Interviewer: The target is a ferrous iron transporter FeoA-like domain-containing protein: MCTLATPARDLIVVGSPSGLRLNLNSVPVTSLPSIPPGGRGRLLSLGGERSFRRRLMELGLLPGTEFRLVRLVRVGGMVEVEVRGCHISLRKSEAEQIEVEAIAP

The starting nanobody, numbered sequentially along its chain, is: EVQLVESGGGLVQTGGSLRLSCTASGSISRFYLMGWYRQVPGTQYELVAGILSDGSTRYEDSVKGRFTISRDNAKNTLYLQMNSLKPEDTGMYYCAGTDRSDGRKSWGQGTQVTVSS

Structure prediction before any mutation:
Amino acid sequence: MCTLATPARDLIVVGSPSGLRLNLNSVPVTSLPSIPPGGRGRLLSLGGERSFRRRLMELGLLPGTEFRLVRLVRVGGMVEVEVRGCHISLRKSEAEQIEVEAIAP
Amino acid sequence: EVQLVESGGGLVQTGGSLRLSCTASGSISRFYLMGWYRQVPGTQYELVAGILSDGSTRYEDSVKGRFTISRDNAKNTLYLQMNSLKPEDTGMYYCAGTDRSDGRKSWGQGTQVTVSS
Repeated sequence: MCTLATPARDLIVVGSPSGLRLNLNSVPVTSLPSIPPGGRGRLLSLGGERSFRRRLMELGLLPGTEFRLVRLVRVGGMVEVEVRGCHISLRKSEAEQIEVEAIAP
Repeated sequence: EVQLVESGGGLVQTGGSLRLSCTASGSISRFYLMGWYRQVPGTQYELVAGILSDGSTRYEDSVKGRFTISRDNAKNTLYLQMNSLKPEDTGMYYCAGTDRSDGRKSWGQGTQVTVSS
């Protein structure tokens, strides 16, 4: 059974004096925790040590896998994602090594 | 283990062009994502341009329309055509690929691009 995690408040500050660098054009390649809660993404690289990558693959997290970011859990620094109906919790520090792209809803 | 070797960097004037090459020691069809990364000052690498296994491409907003990524699977080589270069494009450019089967990322040594005013 998949691991569950508690909800976290996401605190995203977007913008600068110029204000326009993030709009419009593309779905940037970024780290997994940068996907907003409720957002969908696609895994591009797994990162980390071989044993970490192996564990991700055993949980169904492969290059090309689509996921939904469920929540960022502030206590304990966890990121919860949903893959094929299962919720998977990762430490935020580990998840930051995973490259993703956002997918339109 | 696949090795990646970049070439084609150098000094160029604003408005000029460069073509970067990245040659792999093995088949590049093994990569789900292959691309060019640039180091963000004081932090991590960011993808400047990438190509996925299905041939679709990705670009950082600041380079769209000026840079073109391509690959030649027969030569195991990834290219980045850099046109209309700006001083802001100055940096060390790294080729990298993510293995589709195990997610491992292979990195090249980097090639310097310097754009003078």

Designer: All structures and binding outcomes here are computed predictions, not laboratory measurements.

Interviewer: What does R104Y do in the binder's CDR3?

Designer: Predicted affinity falls sharply. Arg104 rests against the target's Arg53 despite their shared positive charge. Tyrosine would remove that repulsion, but the variant has no reliable pose, so contacts cannot explain the loss. The starting design remains the reference, the best so far, on which each step builds.

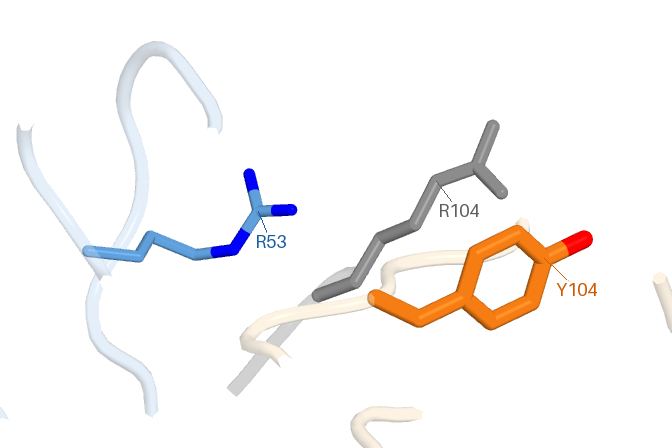
R104Y is overlaid on the earlier pose near target Arg53, with the old side chain gray, the new one orange and the target's residues blue. The close-ups each come from a single predicted structure, whose polar contacts are dashed; the text follows the consensus of the predictions, so the two can differ.

Interviewer: What about Y32R/L52F/R104S?

Designer: It ranks far lower, with no dependable pose. In the reference, Tyr32 of CDR1 covers the target's Leu44, Pro63 and Gly64, while Leu52 of CDR2 only grazes the target. Arginine may suit that nonpolar patch poorly, but any of the three replacements could be responsible.

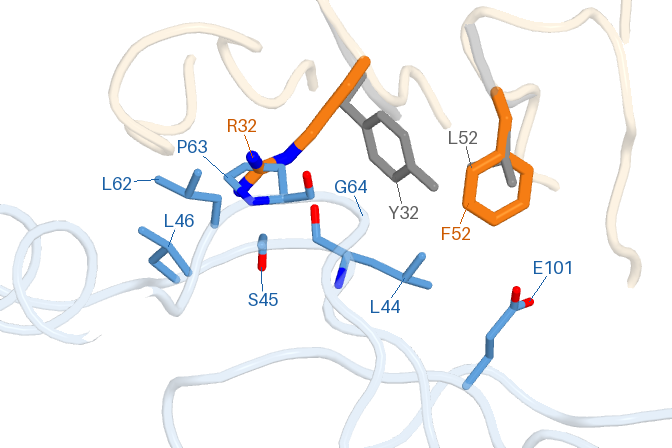
Y32R and L52F are overlaid on the earlier pose near target Leu44, Pro63, Gly64 and Glu101.

Interviewer: And R58V, in CDR2?

Designer: The modelled interaction gets much weaker. Arg58 forms a salt bridge with target Glu101, though it also lies near the positive target Arg42. Valine cannot make that bridge, which may be why the binder no longer finds a clear placement.

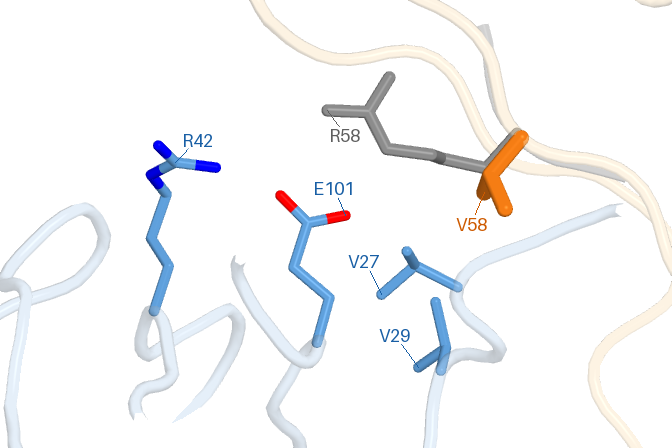
R58V is overlaid on the earlier pose beside target Val27, Val29, Arg42 and Glu101.

Interviewer: How does Y59R fare next door?

Designer: Predicted affinity is essentially unchanged, so the reference keeps tyrosine. The pose shifts, and a glancing contact with target Ser26 gives way to an equally faint one with Val27. Neither side chain appears to contribute much.

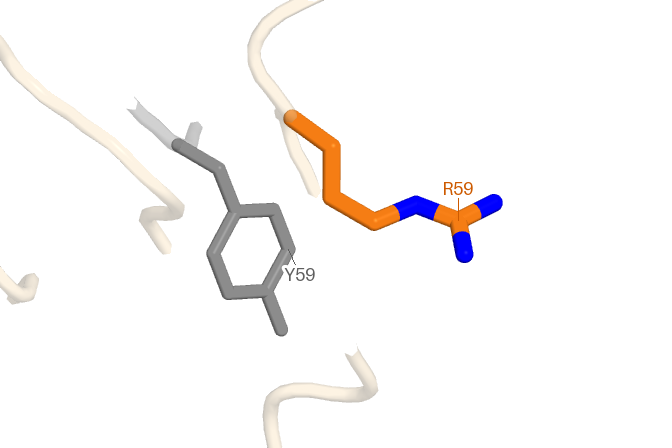
Y59R is shown with no target residue close enough to draw.

Interviewer: What happens with T98V in CDR3?

Designer: The variant is predicted to bind far more weakly. Thr98 sits against target Ser45. Valine is almost the same size but has a methyl in place of the hydroxyl, so polarity may matter here, although there is no trustworthy new pose to confirm it.

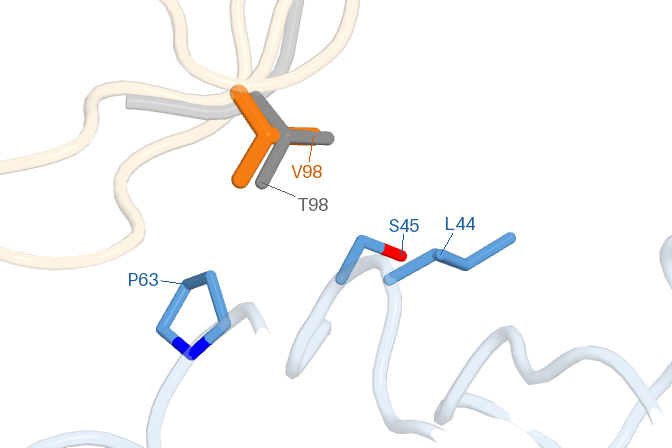
T98V is overlaid on the earlier pose by target Leu44, Ser45 and Pro63.

Interviewer: What comes of Y59F/D102N/G103L?

Designer: Predicted affinity falls steeply, and the placement becomes uncertain. In the reference, binder Asp102 touches target Met57 and has a backbone hydrogen bond to Arg53. Binder Gly103 skims target Leu46, Gly47, Arg53 and Pro63. Leucine could crowd that space or distort the loop, but this step does not isolate it.

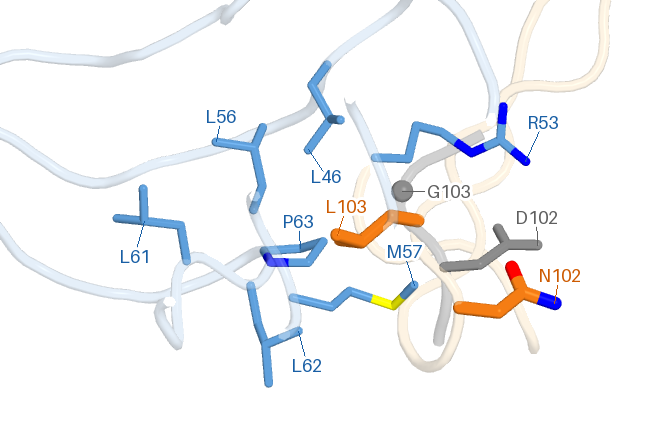
G103L and D102N are shown with target Leu46, Arg53, Met57 and Pro63.

Interviewer: And D102W by itself?

Designer: It ranks lower. Tryptophan still lies against target Met57, but the pose moves and the backbone hydrogen bond to target Arg53 disappears. A large hydrophobic ring is a plausible partner for methionine, yet here it apparently does not repay what is lost.

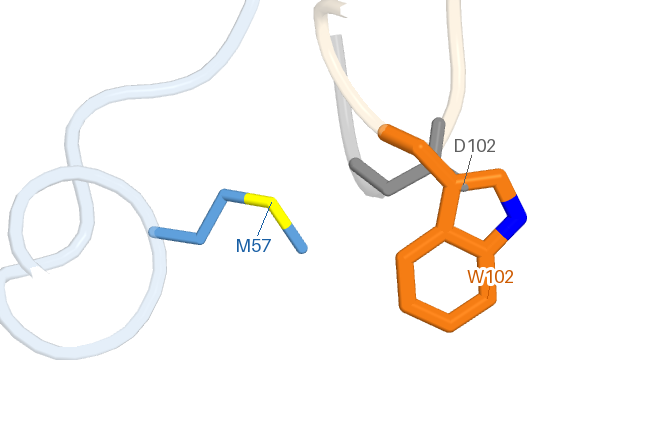
D102W is shown beside target Met57.

Interviewer: How about Y32L/S101E/D102F?

Designer: The modelled interaction becomes far weaker, leaving no credible pose. This alters the binder's contact with target Leu44 and Pro63 along with two CDR3 residues near target Met57, which Ser101 only brushes. Their effects cannot be separated, and the starting design is still the reference.

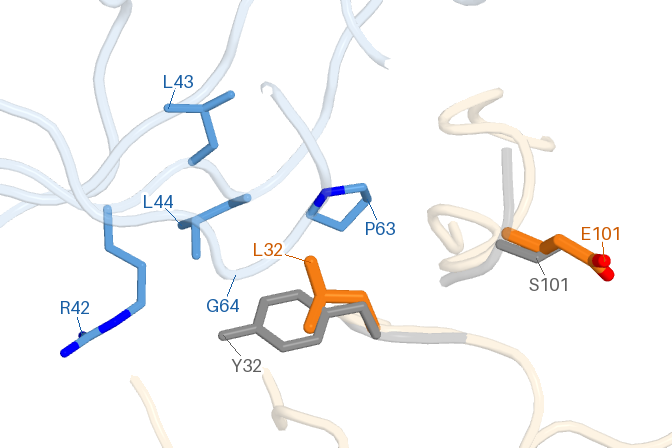
Y32L and S101E are overlaid on the earlier pose, with target Leu44, Pro63 and Gly64.

Interviewer: What does R104E give?

Designer: Predicted affinity rises, and this becomes the reference. In a shifted pose, glutamate keeps the contact with target Arg53 without putting two positive charges together. That relief probably helps, although no salt bridge appears at this step. Since tyrosine fares badly here, merely removing the positive charge seems insufficient.

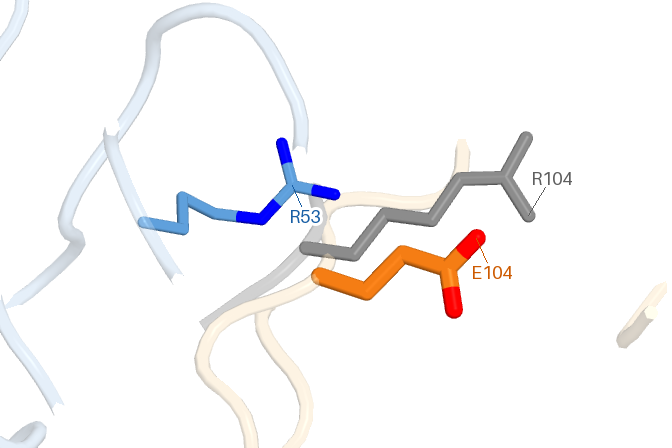
R104E is shown beside target Arg53.

Interviewer: With Glu104 carried forward, what does D99T/R100Y/G103L do?

Designer: It ranks far lower and cannot be placed with confidence. All three original CDR3 residues touch target Pro63 only lightly, so their role may be to shape the loop. Both steps containing G103L lose heavily, which casts suspicion on it without proving anything.

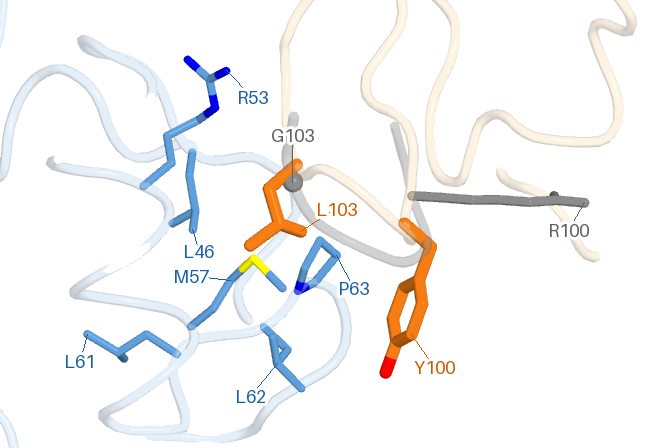
G103L and R100Y are shown with target Leu46, Arg53, Met57 and Pro63.

Interviewer: Back in CDR1, what about Y32T?

Designer: This variant is predicted to bind much more weakly, and its pose is unresolved. Threonine is short and polar, and probably cannot cover target Leu44, Pro63 and Gly64 as the tyrosine ring does.

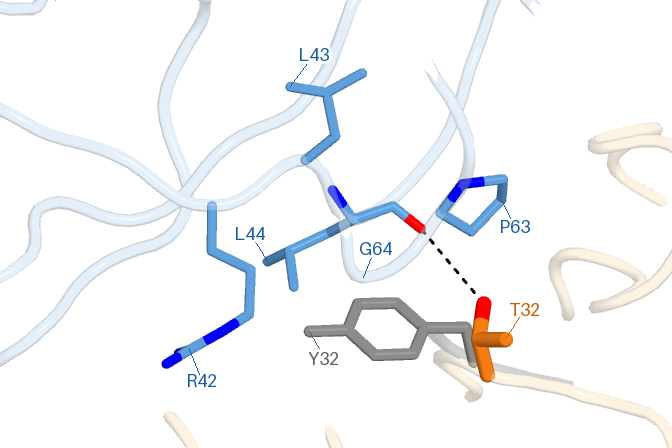
Y32T is shown with target Leu44, Pro63 and Gly64.

Interviewer: And Y32F?

Designer: It ranks about level with the reference, which keeps Tyr32. Phenylalanine covers the same target residues, suggesting that the hydroxyl is dispensable and the nonpolar surface does the work.

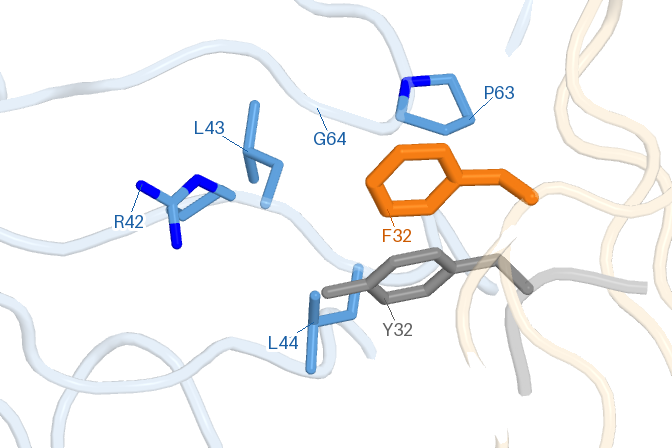
Y32F is shown beside target Leu44, Pro63 and Gly64.

Interviewer: What is the effect of K105R in CDR3?

Designer: Predicted affinity falls. Arginine preserves lysine's salt bridge with target Glu99 and adds a hydrogen bond to target Ser45. However, the binder shifts, and its framework Lys64 loses a hydrogen bond to target Ser26. The bulkier group may gain locally at a cost to the overall fit.

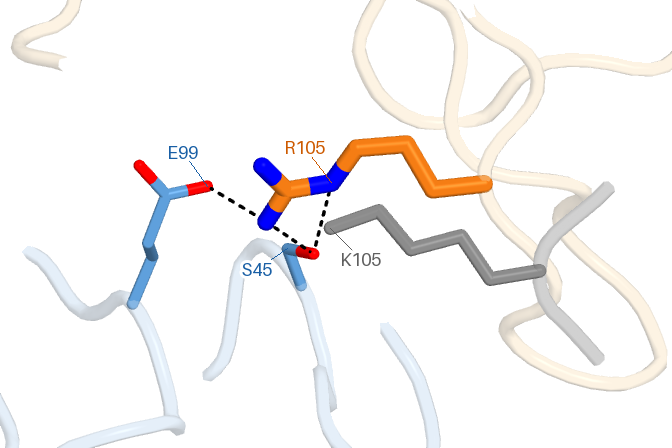
K105R is shown with target Ser45 and Glu99.

Interviewer: How does E104L compare?

Designer: The modelled interaction gets far weaker, with no convincing pose. Glu104 lies along target Arg53, and leucine offers that residue no polar partner. Together with the tyrosine result, this suggests that the position prefers a flexible, charged side chain, negative more than positive.

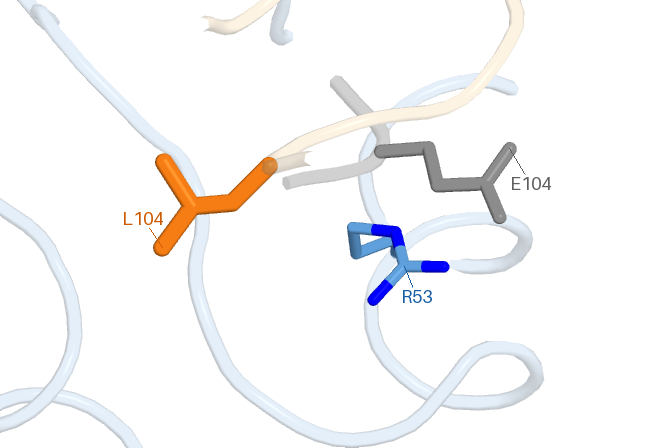
E104L is overlaid on the earlier pose next to target Arg53.

Interviewer: What happens with Y32L/T57P/R58S?

Designer: It is predicted to bind more tightly and becomes the reference. The pose shifts, and CDR2 settles along the target loop carrying Val27. Binder Thr57 has no steady contact, whereas Pro57 forms a backbone-to-backbone hydrogen bond with that valine. Binder Ser58 gives up arginine's salt bridge to target Glu101, but hydrogen bonds to the Val27 backbone and nestles against target Val27 and Val29. Binder Leu32 still covers target Leu44 and Pro63, though not Gly64.

Elsewhere, binder Leu52 gains contact with target Val27, and binder Tyr59 and Gly103 gain backbone hydrogen bonds to target Ser26 and Leu46, respectively. Binder Lys64 loses its bond to Ser26. Proline may stiffen CDR2 while the small serine lets it approach and supplies a hydroxyl that valine lacks, but no single replacement can take the credit.

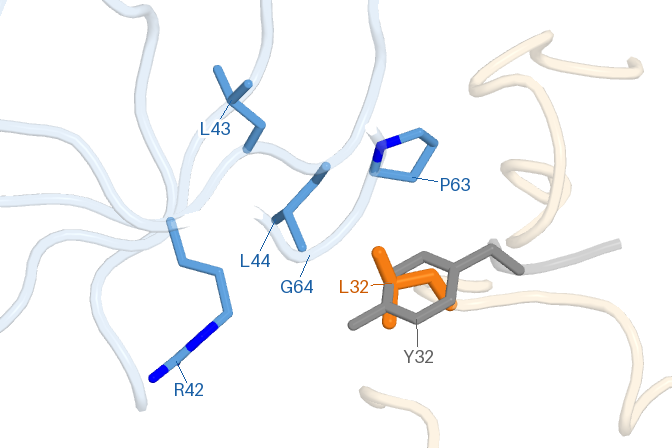
Y32L is shown with target Leu44, Pro63 and Gly64.

Interviewer: From there, what does L32Y/S58R/E104R do?

Designer: It ranks lower, so the reference stands. These reversions leave Pro57 as the only difference from the start. Binder Tyr32 regains target Gly64, and binder Leu33 meets target Leu44. Binder Arg58 recovers its bridge to target Glu101, but again sits near target Arg42 and lacks serine's bond to target Val27. Binder Arg104 cannot form the salt bridge that Glu104 makes with target Arg53 in the reference.

As the pose moves, binder Pro57 loses its backbone bond, and binder Leu52 leaves target Val27 and Leu44. Proline alone therefore seems unable to hold the CDR2 arrangement.

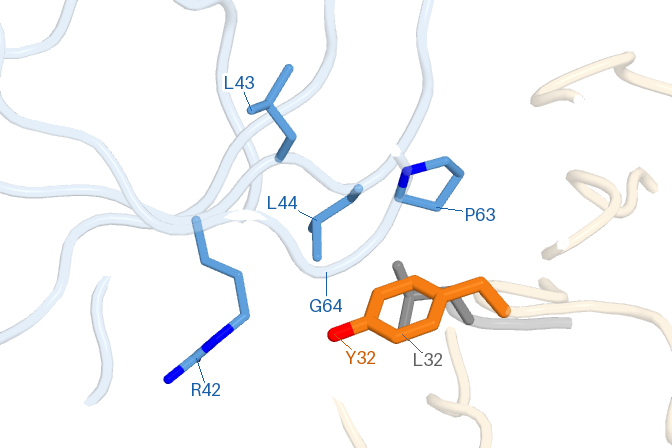
L32Y is shown with target Leu44, Pro63 and Gly64.

Interviewer: Which design ranks highest overall?

Designer: The one carrying Y32L/T57P/R58S/R104E. It ranks far higher than the start, though its predicted interface is only moderately confident.

Its sequence is: EVQLVESGGGLVQTGGSLRLSCTASGSISRFLLMGWYRQVPGTQYELVAGILSDGSPSYEDSVKGRFTISRDNAKNTLYLQMNSLKPEDTGMYYCAGTDRSDGEKSWGQGTQVTVSS

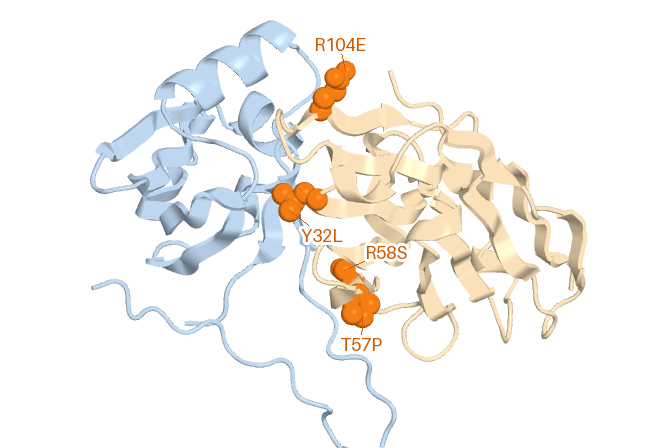
The whole final complex is shown with the target pale blue, the binder pale orange and the side chains that differ from the start as orange spheres.

Interviewer: What does this target want from a binder?

Designer: The predictions favor a sizeable nonpolar side chain at binder position 32, over target Leu44 and Pro63. Tyrosine and phenylalanine serve about equally, and leucine serves alongside Pro57 and Ser58. In that combination, CDR2 follows target Ser26 and Val27 through backbone hydrogen bonds, while binder Leu52 spans target Val27 and Leu44.

They also favor complementary charges in CDR3, with Glu104 facing target Arg53 and Lys105 facing target Glu99. Nearby, the best design keeps the small, polar Thr98 on target Ser45, Asp102 on target Met57 and Gly103 bonded to the backbone of target Leu46. Binder Tyr37, Leu47 and Asp54 meet target Glu99, Val29 and Arg9, respectively, though no step tests them.

The predictions argue against threonine at binder position 32, valine at 58 or 98, tryptophan at 102, leucine or tyrosine at 104, and arginine at 105. Leucine at 103 is suspect too. Overall, they favor hydrophobic cover on the target's Leu44 and Pro63 patch, with the contacting side chains of CDR3 kept polar or charged.